Biochemist: The target is an SseB protein N-terminal domain-containing protein from Micrococcales, and the binder is a 94-residue minibinder.
Target sequence: MVPPLLYLPVRLLPDGSRIAERLRTTDERVALLAFTALDRLVDSCGASQAWAVVEVVALDALQAEQPFDLVAFDPDIPIELLEGGRLS
Starting binder, the first parent: KSLFAEVLQALTDESPEVLKKKLEKYEEIAKREDNPNVEISEASLRLRIKLVEAVEKGDEEALEEAIEEFNELFEDVFKREGKKGVYEYIFNAR

A model of the two together, with the target as the first chain:
Amino acid sequence: MVPPLLYLPVRLLPDGSRIAERLRTTDERVALLAFTALDRLVDSCGASQAWAVVEVVALDALQAEQPFDLVAFDPDIPIELLEGGRLS
Amino acid sequence: KSLFAEVLQALTDESPEVLKKKLEKYEEIAKREDNPNVEISEASLRLRIKLVEAVEKGDEEALEEAIEEFNELFEDVFKREGKKGVYEYIFNAR
């Protein structure tokens, strides 16, 4: 049985740590970006986008560390938010 | 319905024809550049095509085979990240 996995675009910080990419919705909620397949992540974010794979159960721990209000599954990313083949 | 079922449905909600066209795109890019994200996207698409075709045919043996291949793809990630399923990332070197 395949474990339920999600692919999260991440940003690499200068100290080598990683943070998950989040976007603010028009109604002021914060959305965690998540993709159900890696090809979808690369197609949407670009081939230079850093990512992490997580089990769905790990989302609670991530939410405690990096607050978000909802998860956007397989979102369309507006091109103005991309630069150099990744989220800017 | 369970979150697992929702993820599996999302993995199989595109037609084999759409997925094969995406695979051709990534195969051509992979010939021109050595990019880990392109390479892993090829692997992801090949597995998704197998999954979708197995589901469409009701072929339980093919479905089990595709699931085993999917597990093999991420085996190294699980070994490195332990039981928590904590992150692995691929960064494209420029």
């Amino acid at each position: 049985m395949v474990p339920p996995l999600l692919y999260l675009p991440v940003r690499l910080l200068p100290d080598g740590s990683r943070i998950a990419e989040r976007l603010r919705t028009t109604d002021e909620r914060v959305a965690l970006l998540a993709f159900t397949a890696l090809d979808r992540l690369v197609d949407s974010c670009g081939a230079s986008q850093a990512w992490a794979v997580v089990e769905v159960v790990a989302l609670d721990a991530l939410q405690a560390e990096q607050p978000f209000d909802l998860v956007a599954f397989d979102p369309d990313i507006p091109i103005e938010l991309l630069e150099g083949g990744r989220l800017s | 319905k369970s979150l697992f079922a929702e993820v599996l449905q999302a993995l199989t909600d595109e037609s084999p024809e759409v997925l094969k066209k995406k695979l051709e795109k990534y195969e051509e890019i992979a010939k021109r550049e050595d990019n880990p994200n392109v390479e892993i996207s090829e692997a992801s698409l090949r597995l998704r095509i197998k999954l979708v075709e197995a589901v469409e045919k009701g072929d339980e043996e093919a479905l089990e085979e595709a699931i085993e291949e999917f597990n093999e793809l991420f085996e190294d990630v699980f070994k490195r990240e332990g039981k928590k399923g904590v992150y692995e990332y691929i960064f494209n070197a420029r």
Every structure here, and every binding effect we speak of, is a computed prediction, not a measurement. The first candidate carries L11P/E14Y/S41E/F70Q. What did the old residues touch, and how does it fare?

Structural biologist: In the parent, L11 in helix 1 packs on target A37. E14, in the loop after it, forms a salt bridge with target R40, though it also sits near the like-charged D39. S41 in helix 3 rests on D39, and F70 in helix 4 packs on V2 and L5. The candidate is far inferior by the score, so the parent stays. The model settles on no reliable arrangement, so there are no new contacts to read. Proline in a helix may be part of the trouble, since it tends to disrupt helices, but the four changes can't be separated.

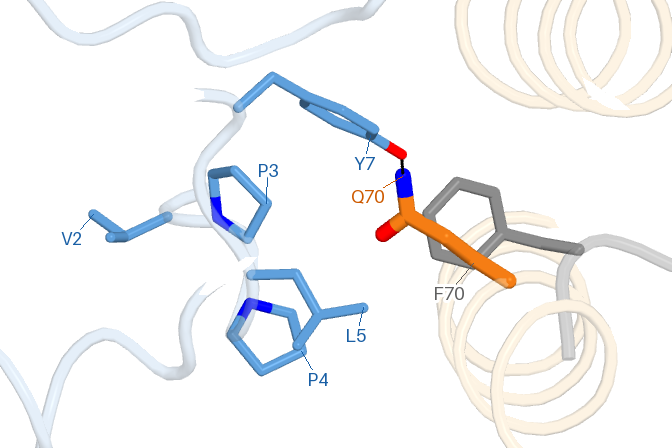
Close-up of F70Q, with the old side chain in gray, the new one in orange and target residues V2, P3, P4, L5 and Y7 in blue. Throughout, dashed lines are the polar contacts of just the one model drawn; some don't hold up in repeat predictions, and the text doesn't count them.

Biochemist: Back to the parent, now with R48Q/Y89D/R94L. What is at stake?

Structural biologist: R48 in helix 3 packs on target A37 and D39 and forms a salt bridge with D39, despite having R40 close by. Y89, in the C-terminal loop, packs on R18 and W51. R94, at the chain's end, has no steady contact. Predicted binding is about level, and the parent is kept. Q48 still hydrogen-bonds to D39, D89 only grazes R18, and L94 reaches E65 and Q66. The pose shifts as well, and E14 loses its salt bridge with R40. Q48's remaining polar link may soften the loss of charge.

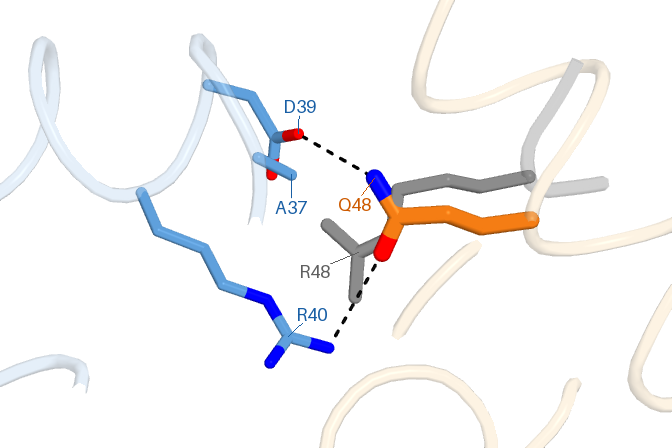
Close-up of R48Q with target residues A37, D39 and R40.

Biochemist: The next candidate has L11H/V77L/G85F/Y87L.

Structural biologist: L11 packs on A37, and V77 in helix 4 packs on V53. In the C-terminal loop, G85 lightly meets E55, and Y87 brushes V53 and V54. This candidate is a poorer predicted binder, so the parent remains. H11 only skims T36, L77 packs on W51 instead, F85 finds nothing steady, and L87 just reaches L62. The pose moves, and S44 loses its hydrogen bond to D39. Histidine's greater polarity may suit the spot by A37 less well than leucine.

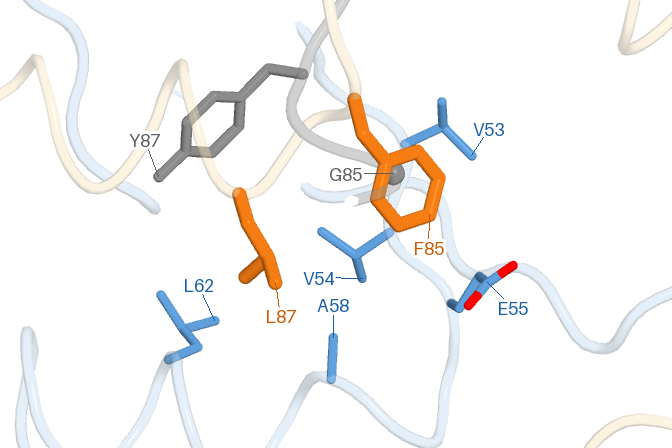
Close-up of Y87L and G85F, the old binder laid onto the new pose, with target residues V53, V54, E55, A58 and L62.

Biochemist: And V7A/E14D/K25F/Y87W on the same parent?

Structural biologist: V7 in helix 1 touches L5 lightly. E14 has its salt bridge with R40, K25 in helix 2 has one with D43, and Y87 brushes V53 and V54. Predicted binding is far weaker, and the parent holds. D14 keeps the bond to R40, and W87 packs on R18. A7 merely grazes T36, while F25 has no steady contact. Phenylalanine can't replace lysine's charge opposite D43, a likely contributor, although D13 also loses its salt bridge with R40.

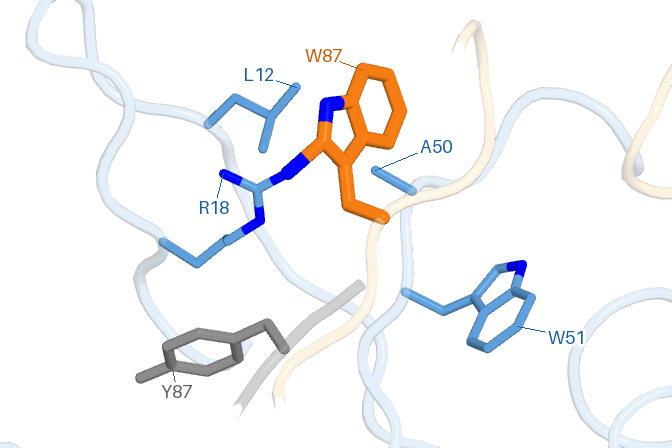
Close-up of Y87W, the old binder laid onto the new pose, with target residues L12, R18, A50 and W51.

Biochemist: Now Y26I/E88Q/Y89F/I90M.

Structural biologist: Y26 in helix 2 packs on V42, and its side chain hydrogen-bonds to the backbone of D43. In the C-terminal loop, Y89 packs on R18 and W51, E88 lightly touches R18, A52 and V53, and I90 grazes W51. The candidate is inferior by the score and isn't carried forward. I26 only brushes D39. F89 swings into a greasy group, V10, A20, A52, V54 and L62, while Q88 and M90 make light contacts. Isoleucine has no hydroxyl to replace tyrosine's hydrogen bond, which may outweigh what F89 gains.

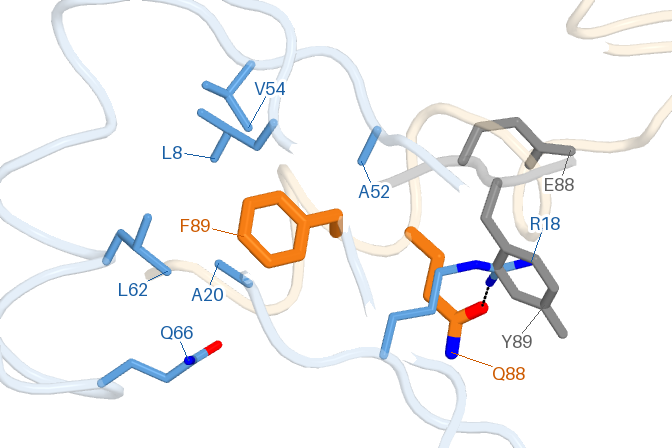
Close-up of Y89F and E88Q, the old binder laid onto the new pose, with target residues L8, R18, A20, A52, V54, L62 and Q66.

Biochemist: What about E14I/N71E/Y87W?

Structural biologist: E14 is the R40 salt-bridge residue, N71 in helix 4 skims M1, V2 and P3, and Y87 brushes V53 and V54. It is a poorer predicted binder, leaving the parent in place. I14 barely meets R40, E71 packs on V2, and W87 has no steady partner. V7 gains packing on P4, L6 and V56, but D13 loses its salt bridge with R40. An uncharged isoleucine beside R40 is a plausible weakness.

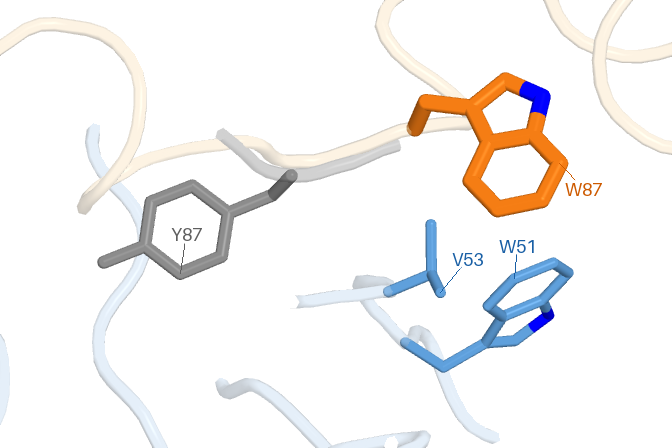
Close-up of Y87W, the old binder laid onto the new pose, with target residues W51 and V53.

Biochemist: Then F74V/F91M/N92I.

Structural biologist: F74 in helix 4 packs on L5 and Y7. F91 and N92, near the C-terminus, lightly touch A50 and S48. By the score the candidate is roughly equal, and the parent is retained. V74 keeps L5 but gives up Y7, as might be expected of a smaller side chain. M91 has no steady contact, I92 grazes E65, and the pose shifts.

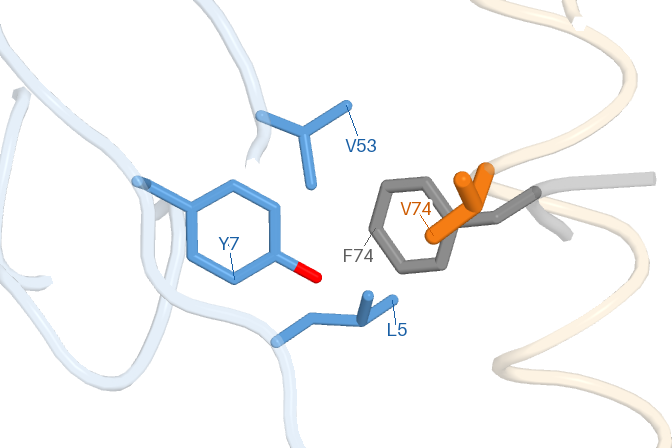
Close-up of F74V with target residues L5, Y7 and V53.

Biochemist: Next, E14F/S44T/V77I.

Structural biologist: E14 pairs with R40, S44 in helix 3 hydrogen-bonds to D39, and V77 packs on V53. Predicted binding is weaker, so the parent stays. F14 only grazes R40, T44 lightly touches A37, L38 and D39 without the hydrogen bond, and I77 moves to W51. R48 also stops packing on D39. Losing the negative charge at 14 may contribute.

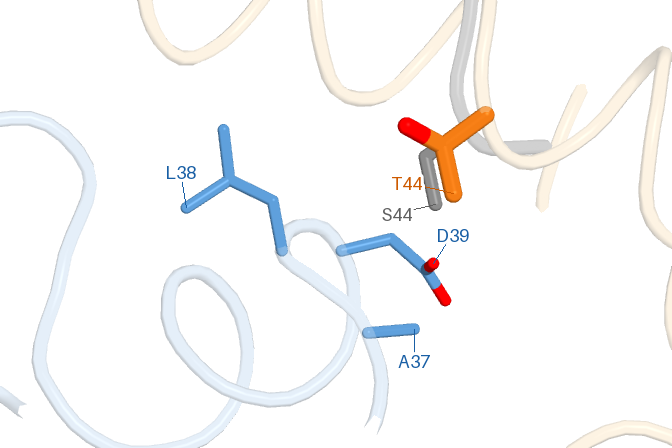
Close-up of S44T with target residues A37, L38 and D39.

Biochemist: And L3I/F70Y/E88K/F91L?

Structural biologist: L3 in helix 1 packs on V56, and F70 on V2 and L5. E88 lightly touches R18, A52 and V53, and F91 grazes A50. The result is about even, and the parent isn't replaced. I3 still packs on V56. Y70 keeps V2, drops L5 and gains a hydrogen bond to Y7. K88 skims R18 and W51, while L91 has no steady contact. The conservative swaps at 3 and 70 probably preserve much of the apolar packing.

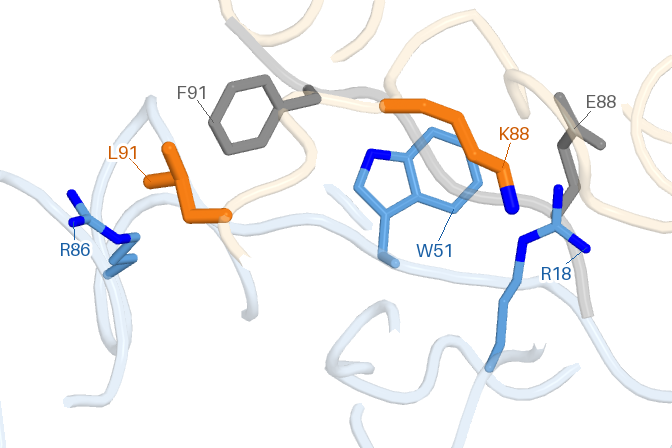
Close-up of F91L and E88K, the old binder laid onto the new pose, with target residues R18, W51 and R86.

Biochemist: Now E14R/N35M/K84F.

Structural biologist: E14 has its salt bridge with R40. N35, in the loop before helix 3, uses its side chain to hydrogen-bond to the backbone of A47. K84, in the C-terminal loop, touches nothing steadily. The candidate is inferior by the score, and the parent continues. R14 now faces R40 with the same charge, a likely repulsion. M35 packs on V42 and A47 in place of the hydrogen bond, and F84 remains without a contact. K25 also loses its salt bridge with D43.

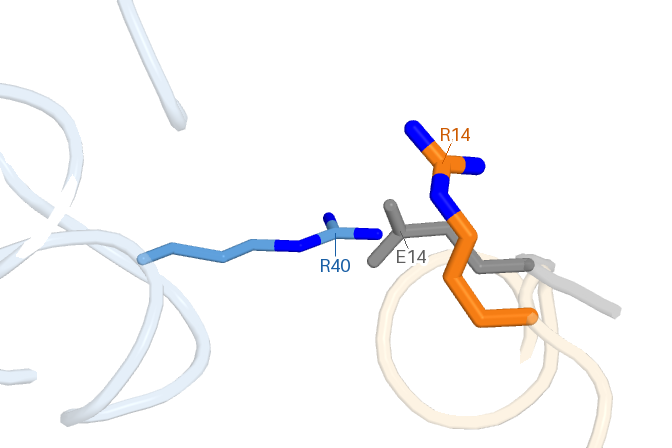
Close-up of E14R with target residue R40.

Biochemist: Y26P/F70L/E88L/F91H?

Structural biologist: Y26 packs on V42 and bonds to the backbone of D43, F70 packs on V2 and L5, and E88 and F91 make only light contacts. This is a far poorer predicted binder, so the parent is unchanged. The model gives no dependable placement, and the new contacts can't be judged. Proline within helix 2 is a reasonable suspect, but not an isolated cause.

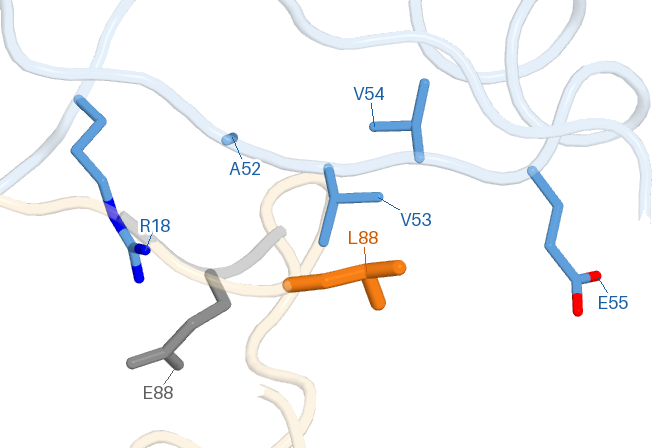
Close-up of E88L, the variant laid onto the earlier design's pose, with target residues R18, A52, V53, V54 and E55.

Biochemist: Then Y26R/N35R/L45Y/R48D.

Structural biologist: Y26 and N35 hold the backbones of D43 and A47, L45 in helix 3 packs on D39, and R48 forms a salt bridge with D39. Predicted binding is far weaker, and the parent stands. Again no trustworthy pose emerges. D48 would put a negative charge where arginine met D39, which may hurt.

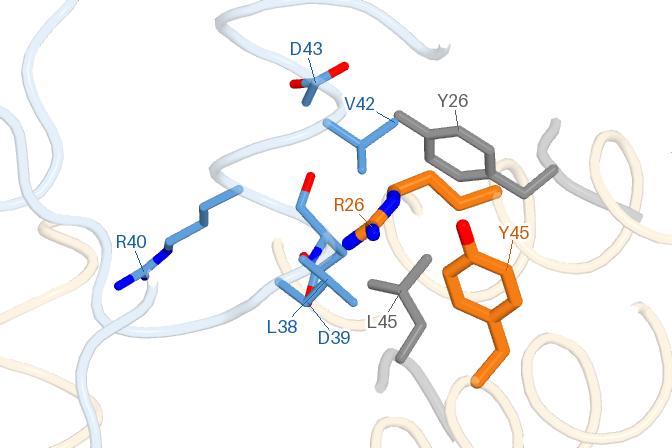
Close-up of Y26R and L45Y, the variant laid onto the earlier design's pose, with target residues L38, D39, R40, V42 and D43.

Biochemist: And L3Y/N37D/I90V?

Structural biologist: L3 packs on V56, and I90 grazes W51. N37, in helix 3, does more: it packs on V42 and A47, and its side chain hydrogen-bonds to W51 and to the backbones of A47 and Q49. The candidate is inferior by the score, so the parent remains. Y3 packs more widely, on V56, L59, V71 and F73, but D37 barely touches W51, and V90 grazes V53. Swapping a neutral amide for a charged acid probably costs that hydrogen-bond network.

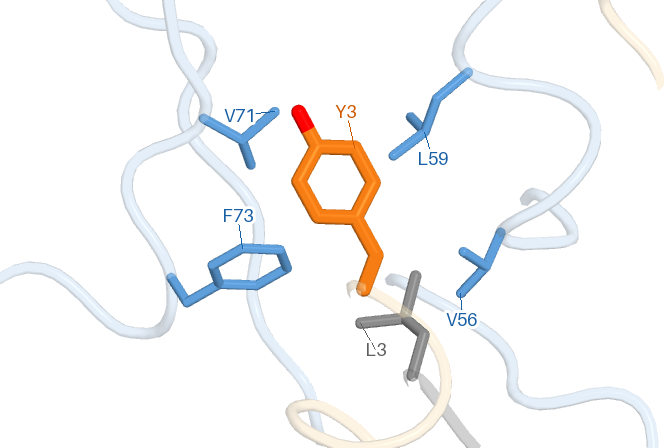
Close-up of L3Y with target residues V56, L59, V71 and F73.

Biochemist: N37K/R48D/R94Y?

Structural biologist: N37 has that same network, R48 has its salt bridge with D39, and R94 has no steady contact. It is a far poorer predicted binder, and the parent is kept. With no settled pose, the contacts can't say which change matters most, though D48 beside D39 again suggests repulsion.

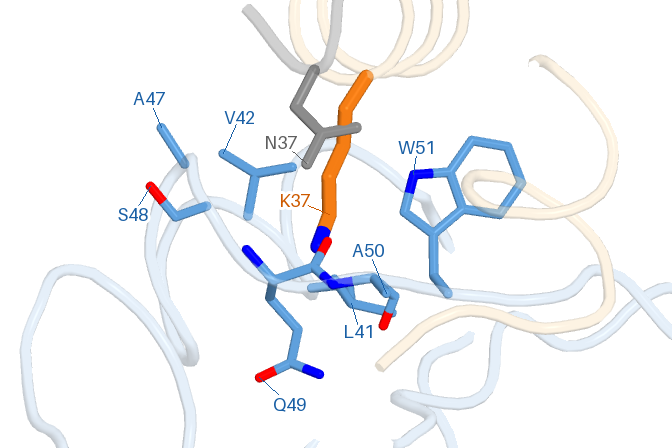
Close-up of N37K, the variant laid onto the earlier design's pose, with target residues L41, V42, A47, S48, Q49, A50 and W51.

Biochemist: Now F4Q/S44V/N71R/V86N.

Structural biologist: F4 in helix 1 packs on M1, V2 and P4. S44 hydrogen-bonds to D39, N71 skims M1, V2 and P3, and V86 in the C-terminal loop has no steady contact. The candidate is superior by the score and becomes the new parent, with all four changes carried forward. Q4 keeps M1 and P4, V44 lightly touches A37, L38 and D39, R71 grazes M1 and P3, and N86 brushes R18, A50 and W51. The pose shifts, and N37 no longer packs on V42. These contacts don't clearly explain the gain.

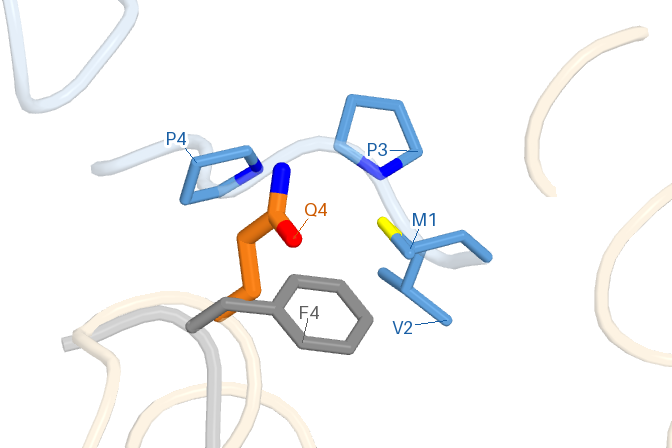
Close-up of F4Q with target residues M1, V2, P3 and P4.

Biochemist: On that new parent, S41V/Y87F/Y89F.

Structural biologist: S41 packs on D39. In this parent, Y87 grazes R18 and W51, and Y89 lightly touches V53. Predicted binding is stronger, so this candidate becomes the parent and its three changes are kept. V41 packs on L38, D39 and V42, F87 packs on V54, and F89 still only brushes V53. V7 also gains packing on L6 and V56. Apolar side chains at 41 and 87 plausibly suit their apolar neighbors, though the changes weren't tested separately.

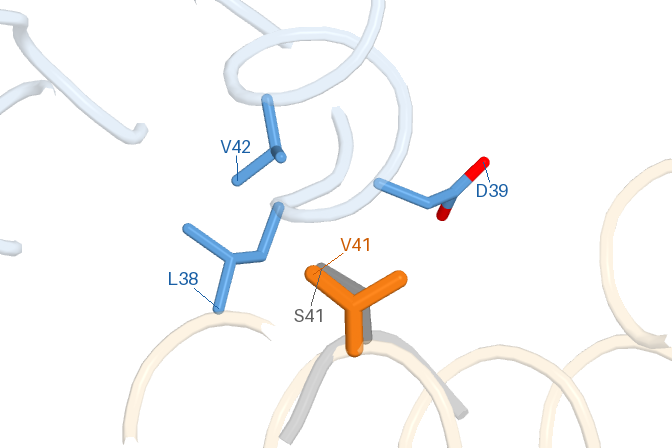
Close-up of S41V with target residues L38, D39 and V42.

Biochemist: And L47I/R48Q/R94Q on this parent?

Structural biologist: L47 in helix 3 and R94 have no steady target contact, while R48 packs on A37 and D39 and forms its salt bridge with D39. The candidate is a poorer predicted binder, and the parent stays. Q48 now has no steady contact, nor do I47 and Q94. The salt bridge from D13 to R40 and the hydrogen bond from A10's backbone to R40 disappear too. Loss of arginine's charge opposite D39 is a likely factor.

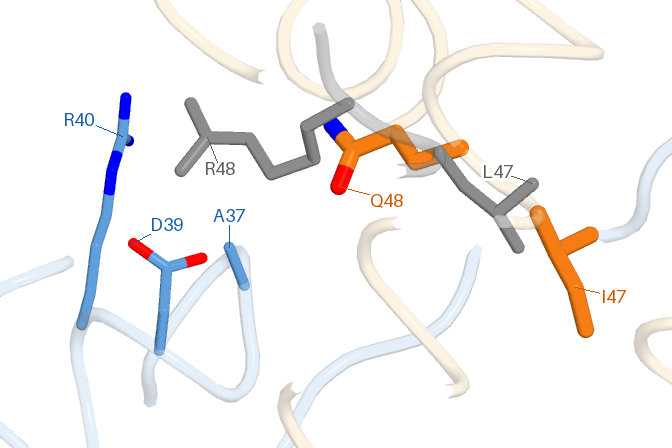
Close-up of R48Q and L47I with target residues A37, D39 and R40.

Biochemist: So which design stands at the end, and what does this target want?

Structural biologist: The S41V/Y87F/Y89F candidate, which also carries F4Q/S44V/N71R/V86N, is the overall best, and far superior to the start by the score.
Final binder: KSLQAEVLQALTDESPEVLKKKLEKYEEIAKREDNPNVEIVEAVLRLRIKLVEAVEKGDEEALEEAIEEFRELFEDVFKREGKKGNFEFIFNAR

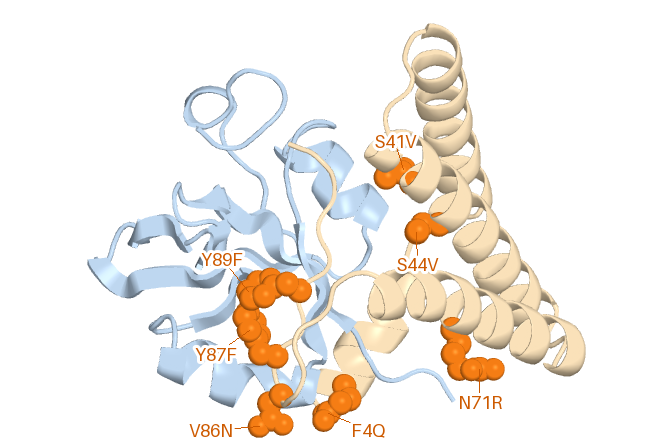
The whole final complex, with the target in pale blue, the binder in pale orange and the side chains that differ from the start as orange spheres.

Biochemist: Which lessons do the predictions favor?

Structural biologist: Match charge around the target's D39, R40 and D43. Keep an acid at 14 for R40: tyrosine, isoleucine, phenylalanine and arginine there all came in poorer candidates. Aspartate did too, despite keeping the salt bridge, but alongside K25F. Keep lysine at 22 and 25, facing D39 and D43. Arginine suits 48; glutamine was level once and poorer once, and aspartate appeared only in far poorer candidates.

Keep the hydrogen-bonding side chains Y26, N35 and N37, which reach the stretch from D43 to W51. Every replacement tried at these positions came in a poorer candidate, always with other changes.

Give the apolar surface apolar partners: leucine or isoleucine at 3, valine at 7 and 41, and leucine at 11. Phenylalanine at 87 fits the best design, whereas leucine and tryptophan came in poorer ones. At 89 the evidence is mixed, since phenylalanine appeared in both a poorer and a better candidate. Polar glutamine at 4 is accepted in the best design, so not every contact there must be greasy.

Avoid proline inside the helices, like charges facing each other, and trading a specific polar contact for bulk alone. Since the changes came in groups, these are leanings, not proven rules.